A minibinder against a cyanobacterial plasmid stabilization protein

A protein surface that mixes exposed hydrocarbon with charged groups poses a double problem: a partner must cover the nonpolar side chains while compensating any polar group that it strips of water. The site considered here, on a plasmid stabilization system protein from Cyanophyceae, was of this kind, with phenylalanine, isoleucine, leucine and proline lying among basic, acidic and amide side chains.

The target sequence, possibly one domain of the protein, was: MSRYIISPSASRDLNEIADYFLTINLEAGEMLFREFNKKCQNLAKFPNIGRSYSHIKLQLRGLPLDGYVILYRVVNDGVEILRVVIARRDLEKLFSDIDDY

The starting minibinder, 92 residues long, was: MKFSKYVNKISEAEKEEVEELAEFALDIIFENADKAPEYGEGVAETFQPVLREIGADDEAEEVSEIFKKLNKKEQRKLLISALEELLEDVQN

This is the structural model for those sequences.
Amino acid sequence: MSRYIISPSASRDLNEIADYFLTINLEAGEMLFREFNKKCQNLAKFPNIGRSYSHIKLQLRGLPLDGYVILYRVVNDGVEILRVVIARRDLEKLFSDIDDY
Amino acid sequence: MKFSKYVNKISEAEKEEVEELAEFALDIIFENADKAPEYGEGVAETFQPVLREIGADDEAEEVSEIFKKLNKKEQRKLLISALEELLEDVQN
């Protein structure tokens, strides 16, 4: 069964995005989250369709969502959504905190 | 490129999968025209086994090369046209 899982970090990203759109445009935020859900359902069916970012982190992939990128990894029977960040974000810096134990 | 000879030989479930994939690929390409080359390899990687499963091996190889080179306007037009033809063939 193809499924998607939203990680705690991605859930925090989504809450920040929701807070942002509540201040600037509620309707645009609702459309973005509807599109996010649709894209996650499609990713569960076609997990390798996103761009590979394996040079940054093993098994990392990304899919565009308006001005954001859905960062995810392929898992058994689907995908795990790791982060949802602005498309211009420095991904090497985002995933380089290997000194944090 | 023409897909009608393959589409007539596959199940309704297989047609639905191809249709969903083609629509998703078009959405990615249209939404991100300025970034389409960055997403071409993943789209090709996803389409190749689907096309091979329906017997379209030569088309799978050709489409893979087009997807990998989406940095040119002409190649993107060819890909969009091929995907639209595939959708038309699957939906009929």
């Amino acid at each position: 069964m193809s499924r998607y899982i939203i990680s705690p970090s991605a859930s925090r990203d989504l809450n920040e995005i929701a807070d942002y759109f509540l201040t600037i445009n509620l309707e645009a935020g609702e459309m973005l989250f509807r599109e996010f859900n649709k894209k996650c359902q499609n990713l569960a069916k076609f997990p390798n369709i996103g761009r590979s970012y394996s040079h940054i982190k093993l098994q990392l992939r990304g899919l565009p969502l308006d001005g954001y990128v859905i960062l995810y990894r392929v898992v058994n029977d689907g995908v795990e959504i790791l982060r949802v960040v602005i498309a211009r974000r420095d991904l090497e810096k985002l995933f380089s905190d290997i000194d944090d134990y | 490129m023409k897909f009608s000879k393959y589409v007539n030989k596959i199940s309704e479930a297989e047609k639905e999968e191809v249709e969903e994939l083609a629509e998703f690929a078009l959405d990615i390409i249209f939404e991100n025209a300025d970034k389409a080359p960055e997403y071409g390899e993943g789209v090709a990687e996803t389409f190749q086994p689907v096309l091979r499963e329906i017997g379209a091996d030569d088309e799978a190889e050709e489409v893979s090369e087009i997807f990998k080179k989406l940095n040119k306007k002409e190649q993107r037009k060819l890909l969009i046209s091929a995907l639209e033809e595939l959708l038309e063939d699957v939906q009929n």

The binder met the site with helices 2 and 3 and the loop between them. A script chose the mutations, and each candidate was compared with the parent sequence, meaning the best design up to that point. All structures and binding effects described here were predicted by computation, and none was measured in a laboratory.

The first candidate, D34->E, left predicted binding essentially unchanged. Neither aspartate nor the longer glutamate made a lasting contact with the target from this binder loop position, and the mutation was not kept.

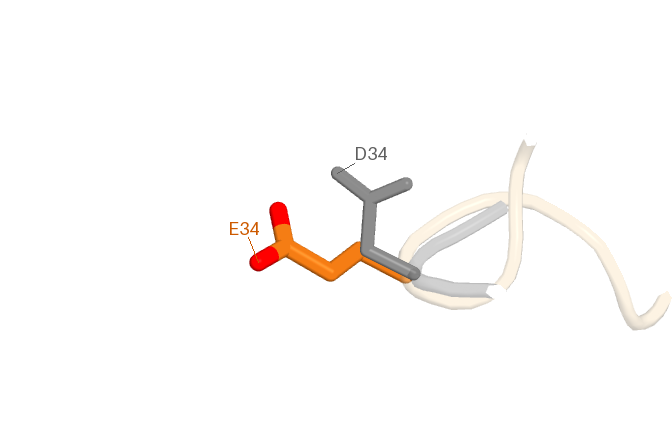
Binder mutation D34->E, with the old side chain gray and the new one orange; target residues, blue in these close-ups, are too distant to appear here. Throughout, dashed lines are the polar contacts of just the one model drawn; the text goes by what most predictions agree on, which may be fewer bonds.

V43->S, in helix 3, was predicted to impair binding severely. The valine had rested against target I49, whereas the serine variant could not be placed on the target with confidence. A small hydroxyl-bearing side chain was probably a poor substitute for hydrocarbon beside an isoleucine. Valine stayed.

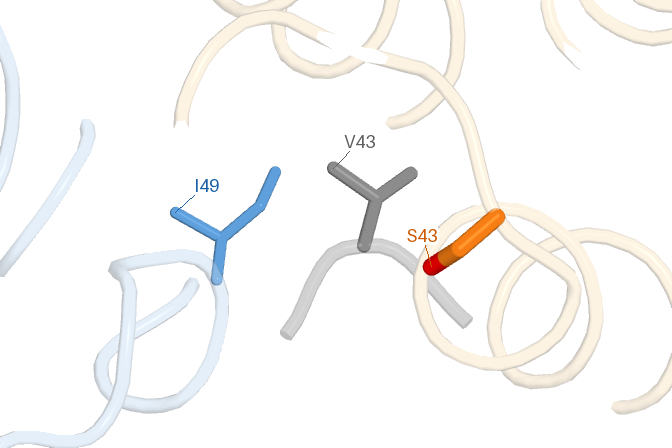
V43->S beside target I49, with the variant laid onto the earlier design's pose.

With E17->V, in helix 2, predicted affinity was about the same. Glutamate and valine both lay against target F46, which suggested that this contact did not depend on a charge and gained little from a wholly nonpolar side chain. The parent sequence was retained.

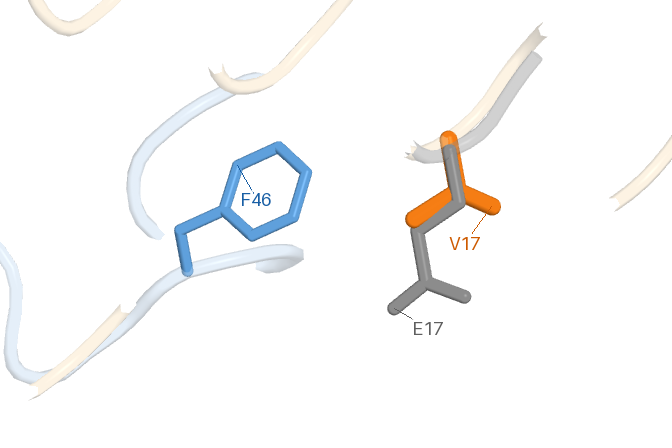
E17->V beside target F46.

The candidate carrying I28->F, also in helix 2, was predicted to bind far more weakly. Isoleucine had fitted against target I49 and L63, but with phenylalanine no reliable binding arrangement emerged. Both residues are hydrophobic, so the likely difficulty was the size and shape of the rigid ring. The mutation was discarded.

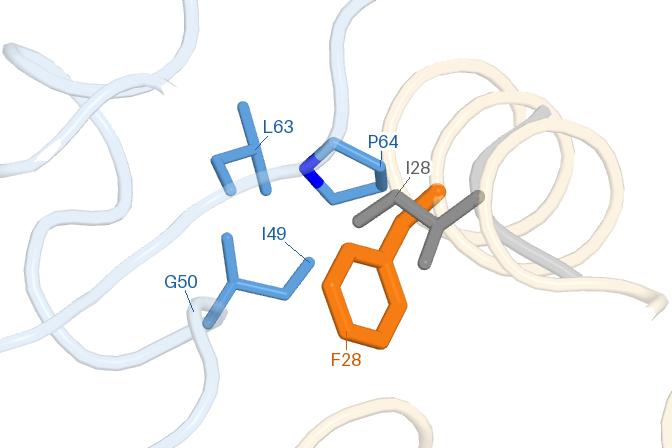
I28->F with target I49, G50, L63 and P64, the variant superimposed on the earlier design's pose.

E45->L, in helix 3, was predicted to improve binding and entered the parent sequence. The glutamate had formed a salt bridge with target R61, which the leucine only grazed. Elsewhere, binder E20 lost its packing against target F46, and binder E31 came near the like-charged target D66. These contacts did not explain the gain, although an exposed salt bridge often does little more than repay the cost of desolvating its charges.

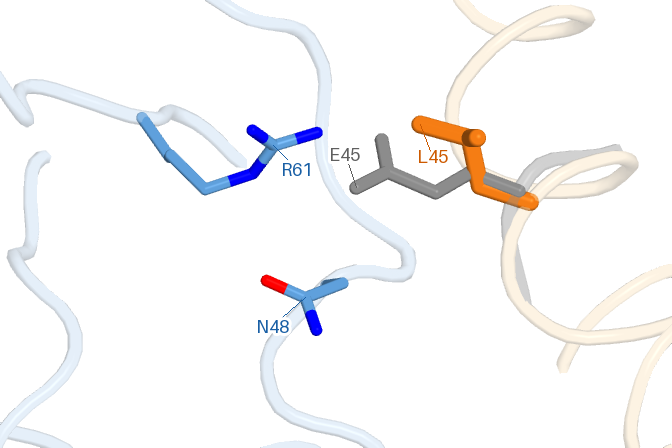
E45->L with target N48 and R61.

The helix 2 pair E17->L + E20->D underperformed in silico and was dropped. Leucine preserved the contact with target F46, while aspartate kept the salt bridge to target K45 and also touched F46. Binder E31 gained a contact with target L65. Nothing here accounted for the decline; the shorter acid may have strained the ion pair, but neither mutation was tested alone.

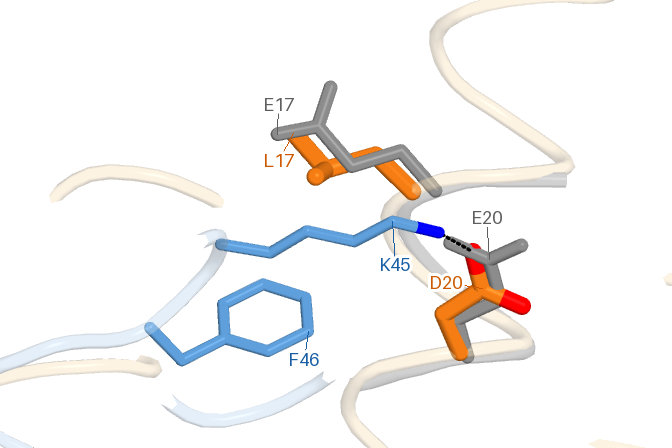
E17->L + E20->D with target K45 and F46.

E31->H, in the binder loop, made no appreciable difference to predicted binding and was not adopted. Glutamate had paired with target K39, lain against P64 and hydrogen-bonded to the backbone of D66, while histidine held no stable contact. Those attractions may have been offset by repulsion between the glutamate and the nearby carboxylate of D66.

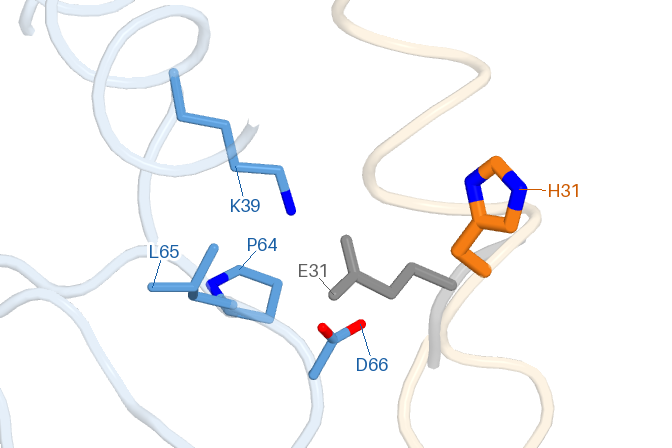
E31->H with target K39, P64, L65 and D66.

Predicted affinity was higher with P49->E, in helix 3, and the mutation was carried forward. Proline had made no persistent contact, whereas glutamate lay against target N48 and formed a hydrogen bond with it. Binder F24 also gained contact with target K39. A carboxylate is a good acceptor for an asparagine amide, and removing a proline may additionally have steadied the helix.

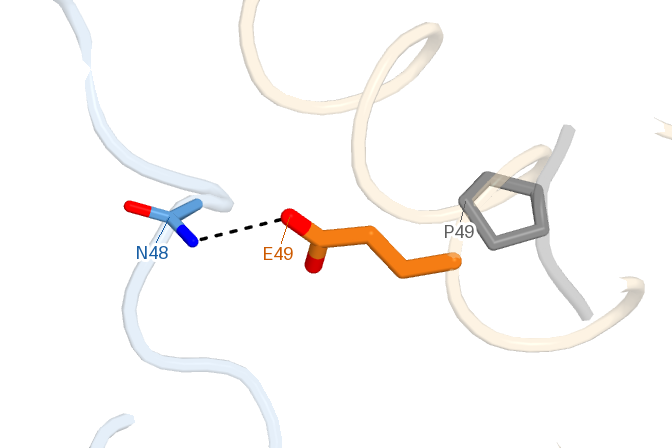
P49->E beside target N48.

The combination N32->M + V43->M performed on a par with the parent sequence in silico and was not kept. In the loop, methionine met target P64 as asparagine had; in helix 3, it only brushed target I49, as valine by then did. Binder E20 and Y39 gained contacts with target F46 and G50, respectively, while binder F24 lost target K39. Beside the serine result, this suggested that position 43 needed nonpolar character more than one exact shape.

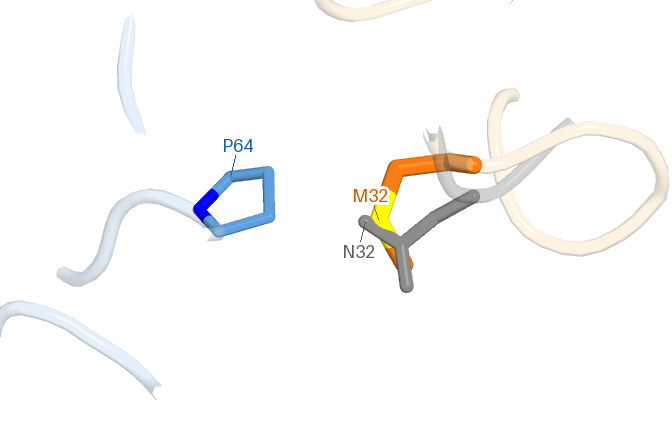
N32->M beside target P64.

Predicted binding was weaker with I28->M, so isoleucine remained in helix 2. It had touched target I49, L63 and P64, and methionine kept I49 and L63 but lost P64. Together with the phenylalanine result, this pointed to a preference for a compact, branched side chain over either a flexible chain or a ring.

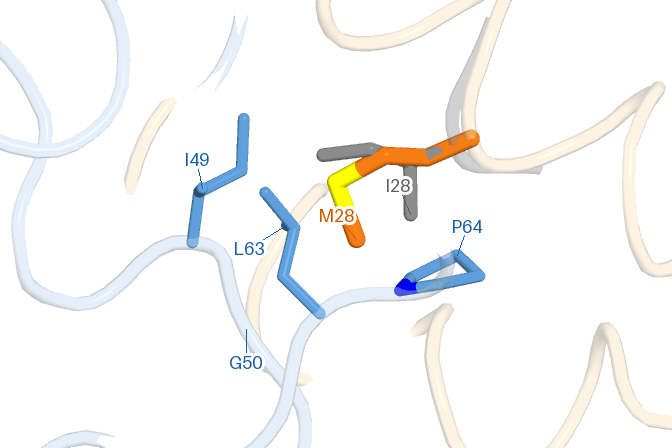
I28->M with target I49, G50, L63 and P64.

F24->Y + Y39->I was predicted to impair binding greatly and was rejected. In the parent sequence, F24 of helix 2 had lain among target K39, N42, L43, I49 and L63, while Y39 of helix 3 had covered target R51 and P64. The candidate yielded no trustworthy model of the complex. Burial of a new hydroxyl at position 24 or loss of the ring at position 39 could have been responsible, and the two effects could not be separated.

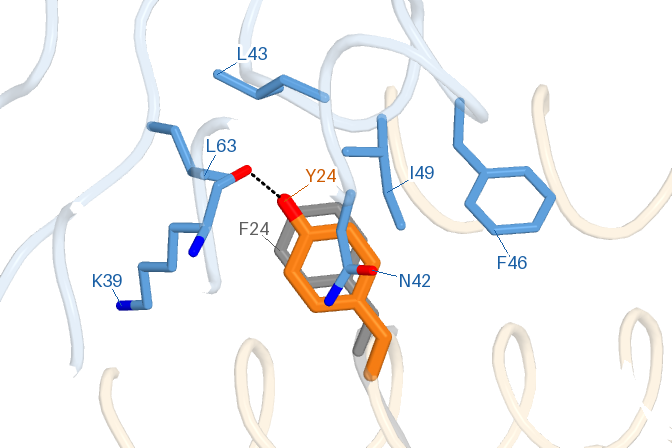
F24->Y with target K39, N42, L43, F46, I49 and L63.

The candidate with L21->F + Y39->W was predicted to bind more tightly and became the parent sequence. In helix 2, phenylalanine kept leucine's contact with target F46 and extended to I49. In helix 3, tryptophan lay against target R51 but lacked tyrosine's contact with P64 in this model. Wider coverage of the nonpolar patch may have helped, as may an indole beside arginine, but neither mutation could be credited alone.

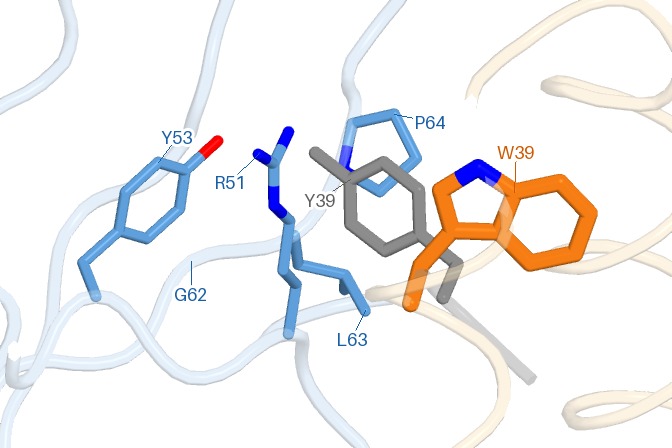
Y39->W with target R51, Y53, G62, L63 and P64.

For G42->I, in helix 3, predicted affinity was much lower, and glycine was retained. It had lightly touched target N48, I49, G50 and R61. Isoleucine pressed against target I49 and R51, and binder W39 gained target G50, but the hydrogen bonds from binder T46 to the target I49 backbone and from binder E31 to the target D66 backbone disappeared. The added bulk probably prevented the helix from seating closely.

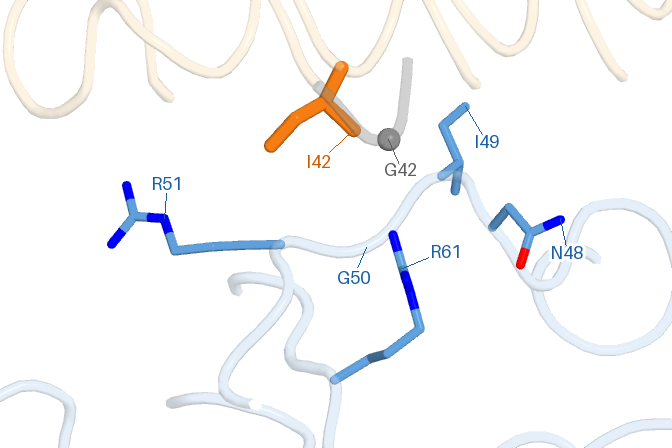
G42->I with target N48, I49, G50, R51 and R61.

The loop mutation A33->P outperformed the parent sequence in silico and was adopted. Alanine had lacked a regular partner, whereas proline reached target A87. Binder D34 gained a salt bridge with target R51, and target N48 received packing from binder L45 and a renewed hydrogen bond from binder E49. Binder E17 loosened from target F46, and binder E31 lost both its pairing with target K39 and its proximity to the like-charged E35. Proline restricts the backbone and may have settled the loop in a more favorable position.

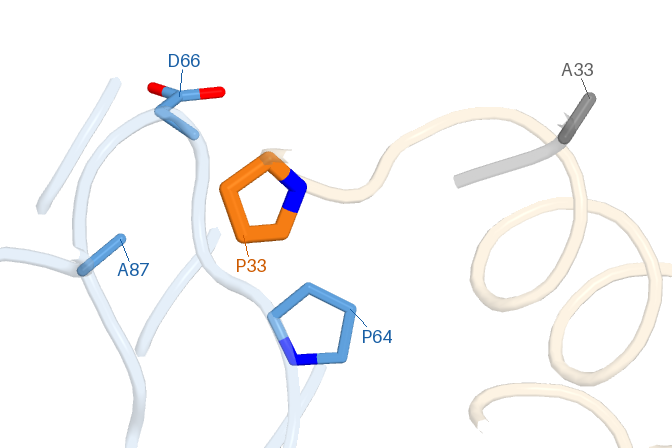
A33->P with target P64, D66 and A87, the old binder laid onto the new pose.

E85->Q had no evident effect on predicted affinity. Neither the acid nor the amide engaged the target from this position in helix 5, and the parent sequence stood.

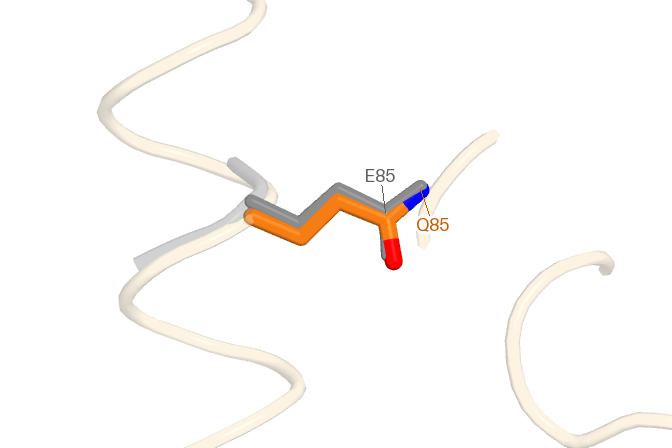
E85->Q, with no target residue near enough to be drawn.

With E17->N + V90->A, predicted binding stayed level, and neither mutation was kept. Glutamate 17 had been only skimming target F46, and asparagine made similarly faint contact with K45 and F46. Position 90, in helix 5, had no steady partner in either form. As with the earlier valine, position 17 appeared tolerant.

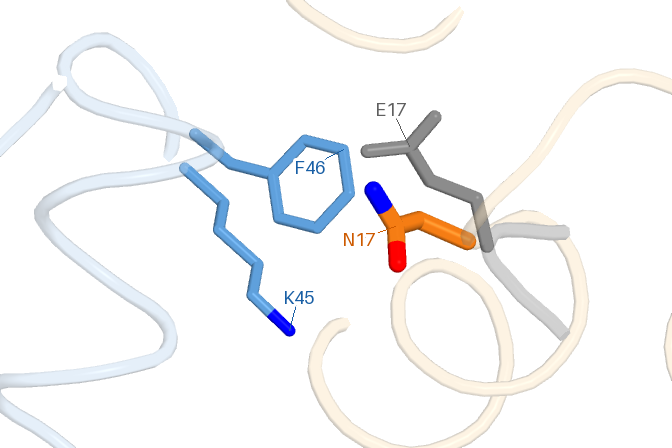
E17->N with target K45 and F46.

A44->F, in helix 3, lowered predicted affinity and was discarded. Neither residue made sustained contact with the target, yet binder P33, D34 and W39 lost their respective contacts with target A87, R51 and V69. Binder E17 returned to target F46, and binder E31 to target K39 and P64. The large ring may have disturbed the binder's own packing and so shifted the interface.

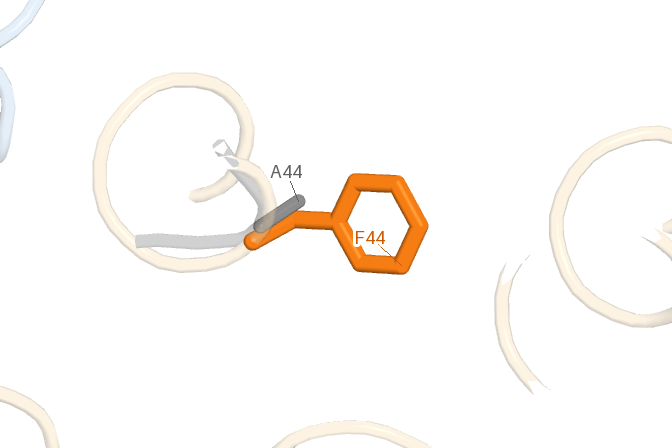
A44->F, with no target residue close enough to be shown.

The candidate bearing K77->E, in helix 5, was predicted to bind more weakly, and lysine stayed. Neither side chain had a steady target contact, but binder N32, P33 and L45 lost their respective packing against target P64, A87 and N48, while binder E17 and E31 again recovered earlier contacts. The charge reversal presumably acted indirectly, by a route the contacts did not reveal.

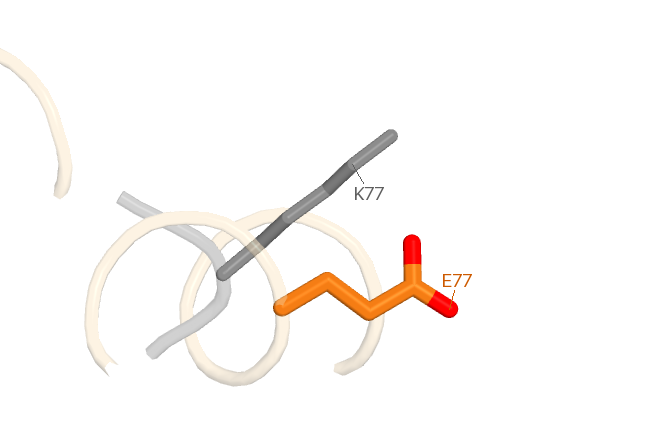
K77->E, with no target residue within drawing range.

The best design overall combined L21->F + A33->P + Y39->W + E45->L + P49->E. Its predicted binding was far stronger than that of the starting design, and its interface was modelled with confidence.

Its sequence was: MKFSKYVNKISEAEKEEVEEFAEFALDIIFENPDKAPEWGEGVALTFQEVLREIGADDEAEEVSEIFKKLNKKEQRKLLISALEELLEDVQN

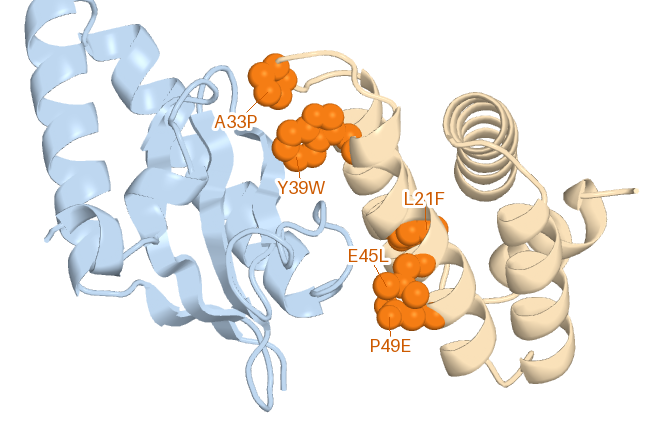
The whole final complex, with the target pale blue, the binder pale orange and the side chains that differ from the start as orange spheres.

Overall, the predictions favored a closely fitted nonpolar cover for target F46, I49, L63 and P64. Binder helix 2 supplied it with phenylalanines at positions 21 and 24 and a branched isoleucine at 28. Helix 3 added a large aromatic at 39, which in the final model lay against target R51, L63, P64 and V69, although the changes at 21 and 39 were assessed only together. The same helix fared best with glycine at 42, a nonpolar residue at 43 and leucine rather than glutamate at 45, while T46, never varied, hydrogen-bonded to the target backbone at I49. Around this core, the favored design placed proline at 33 against target A87, and acids at 20, 34 and 49 opposite target K45, R51 and N48, respectively.

The predictions disfavored serine at binder position 43, phenylalanine or methionine at 28, bulk at 42, and the pairs F24->Y + Y39->I and E17->L + E20->D. They also disfavored a large ring at 44 and charge reversal at 77, though neither position steadily touched the target. Close fit over the nonpolar patch appeared to matter more for predicted binding than preserving every salt bridge around it.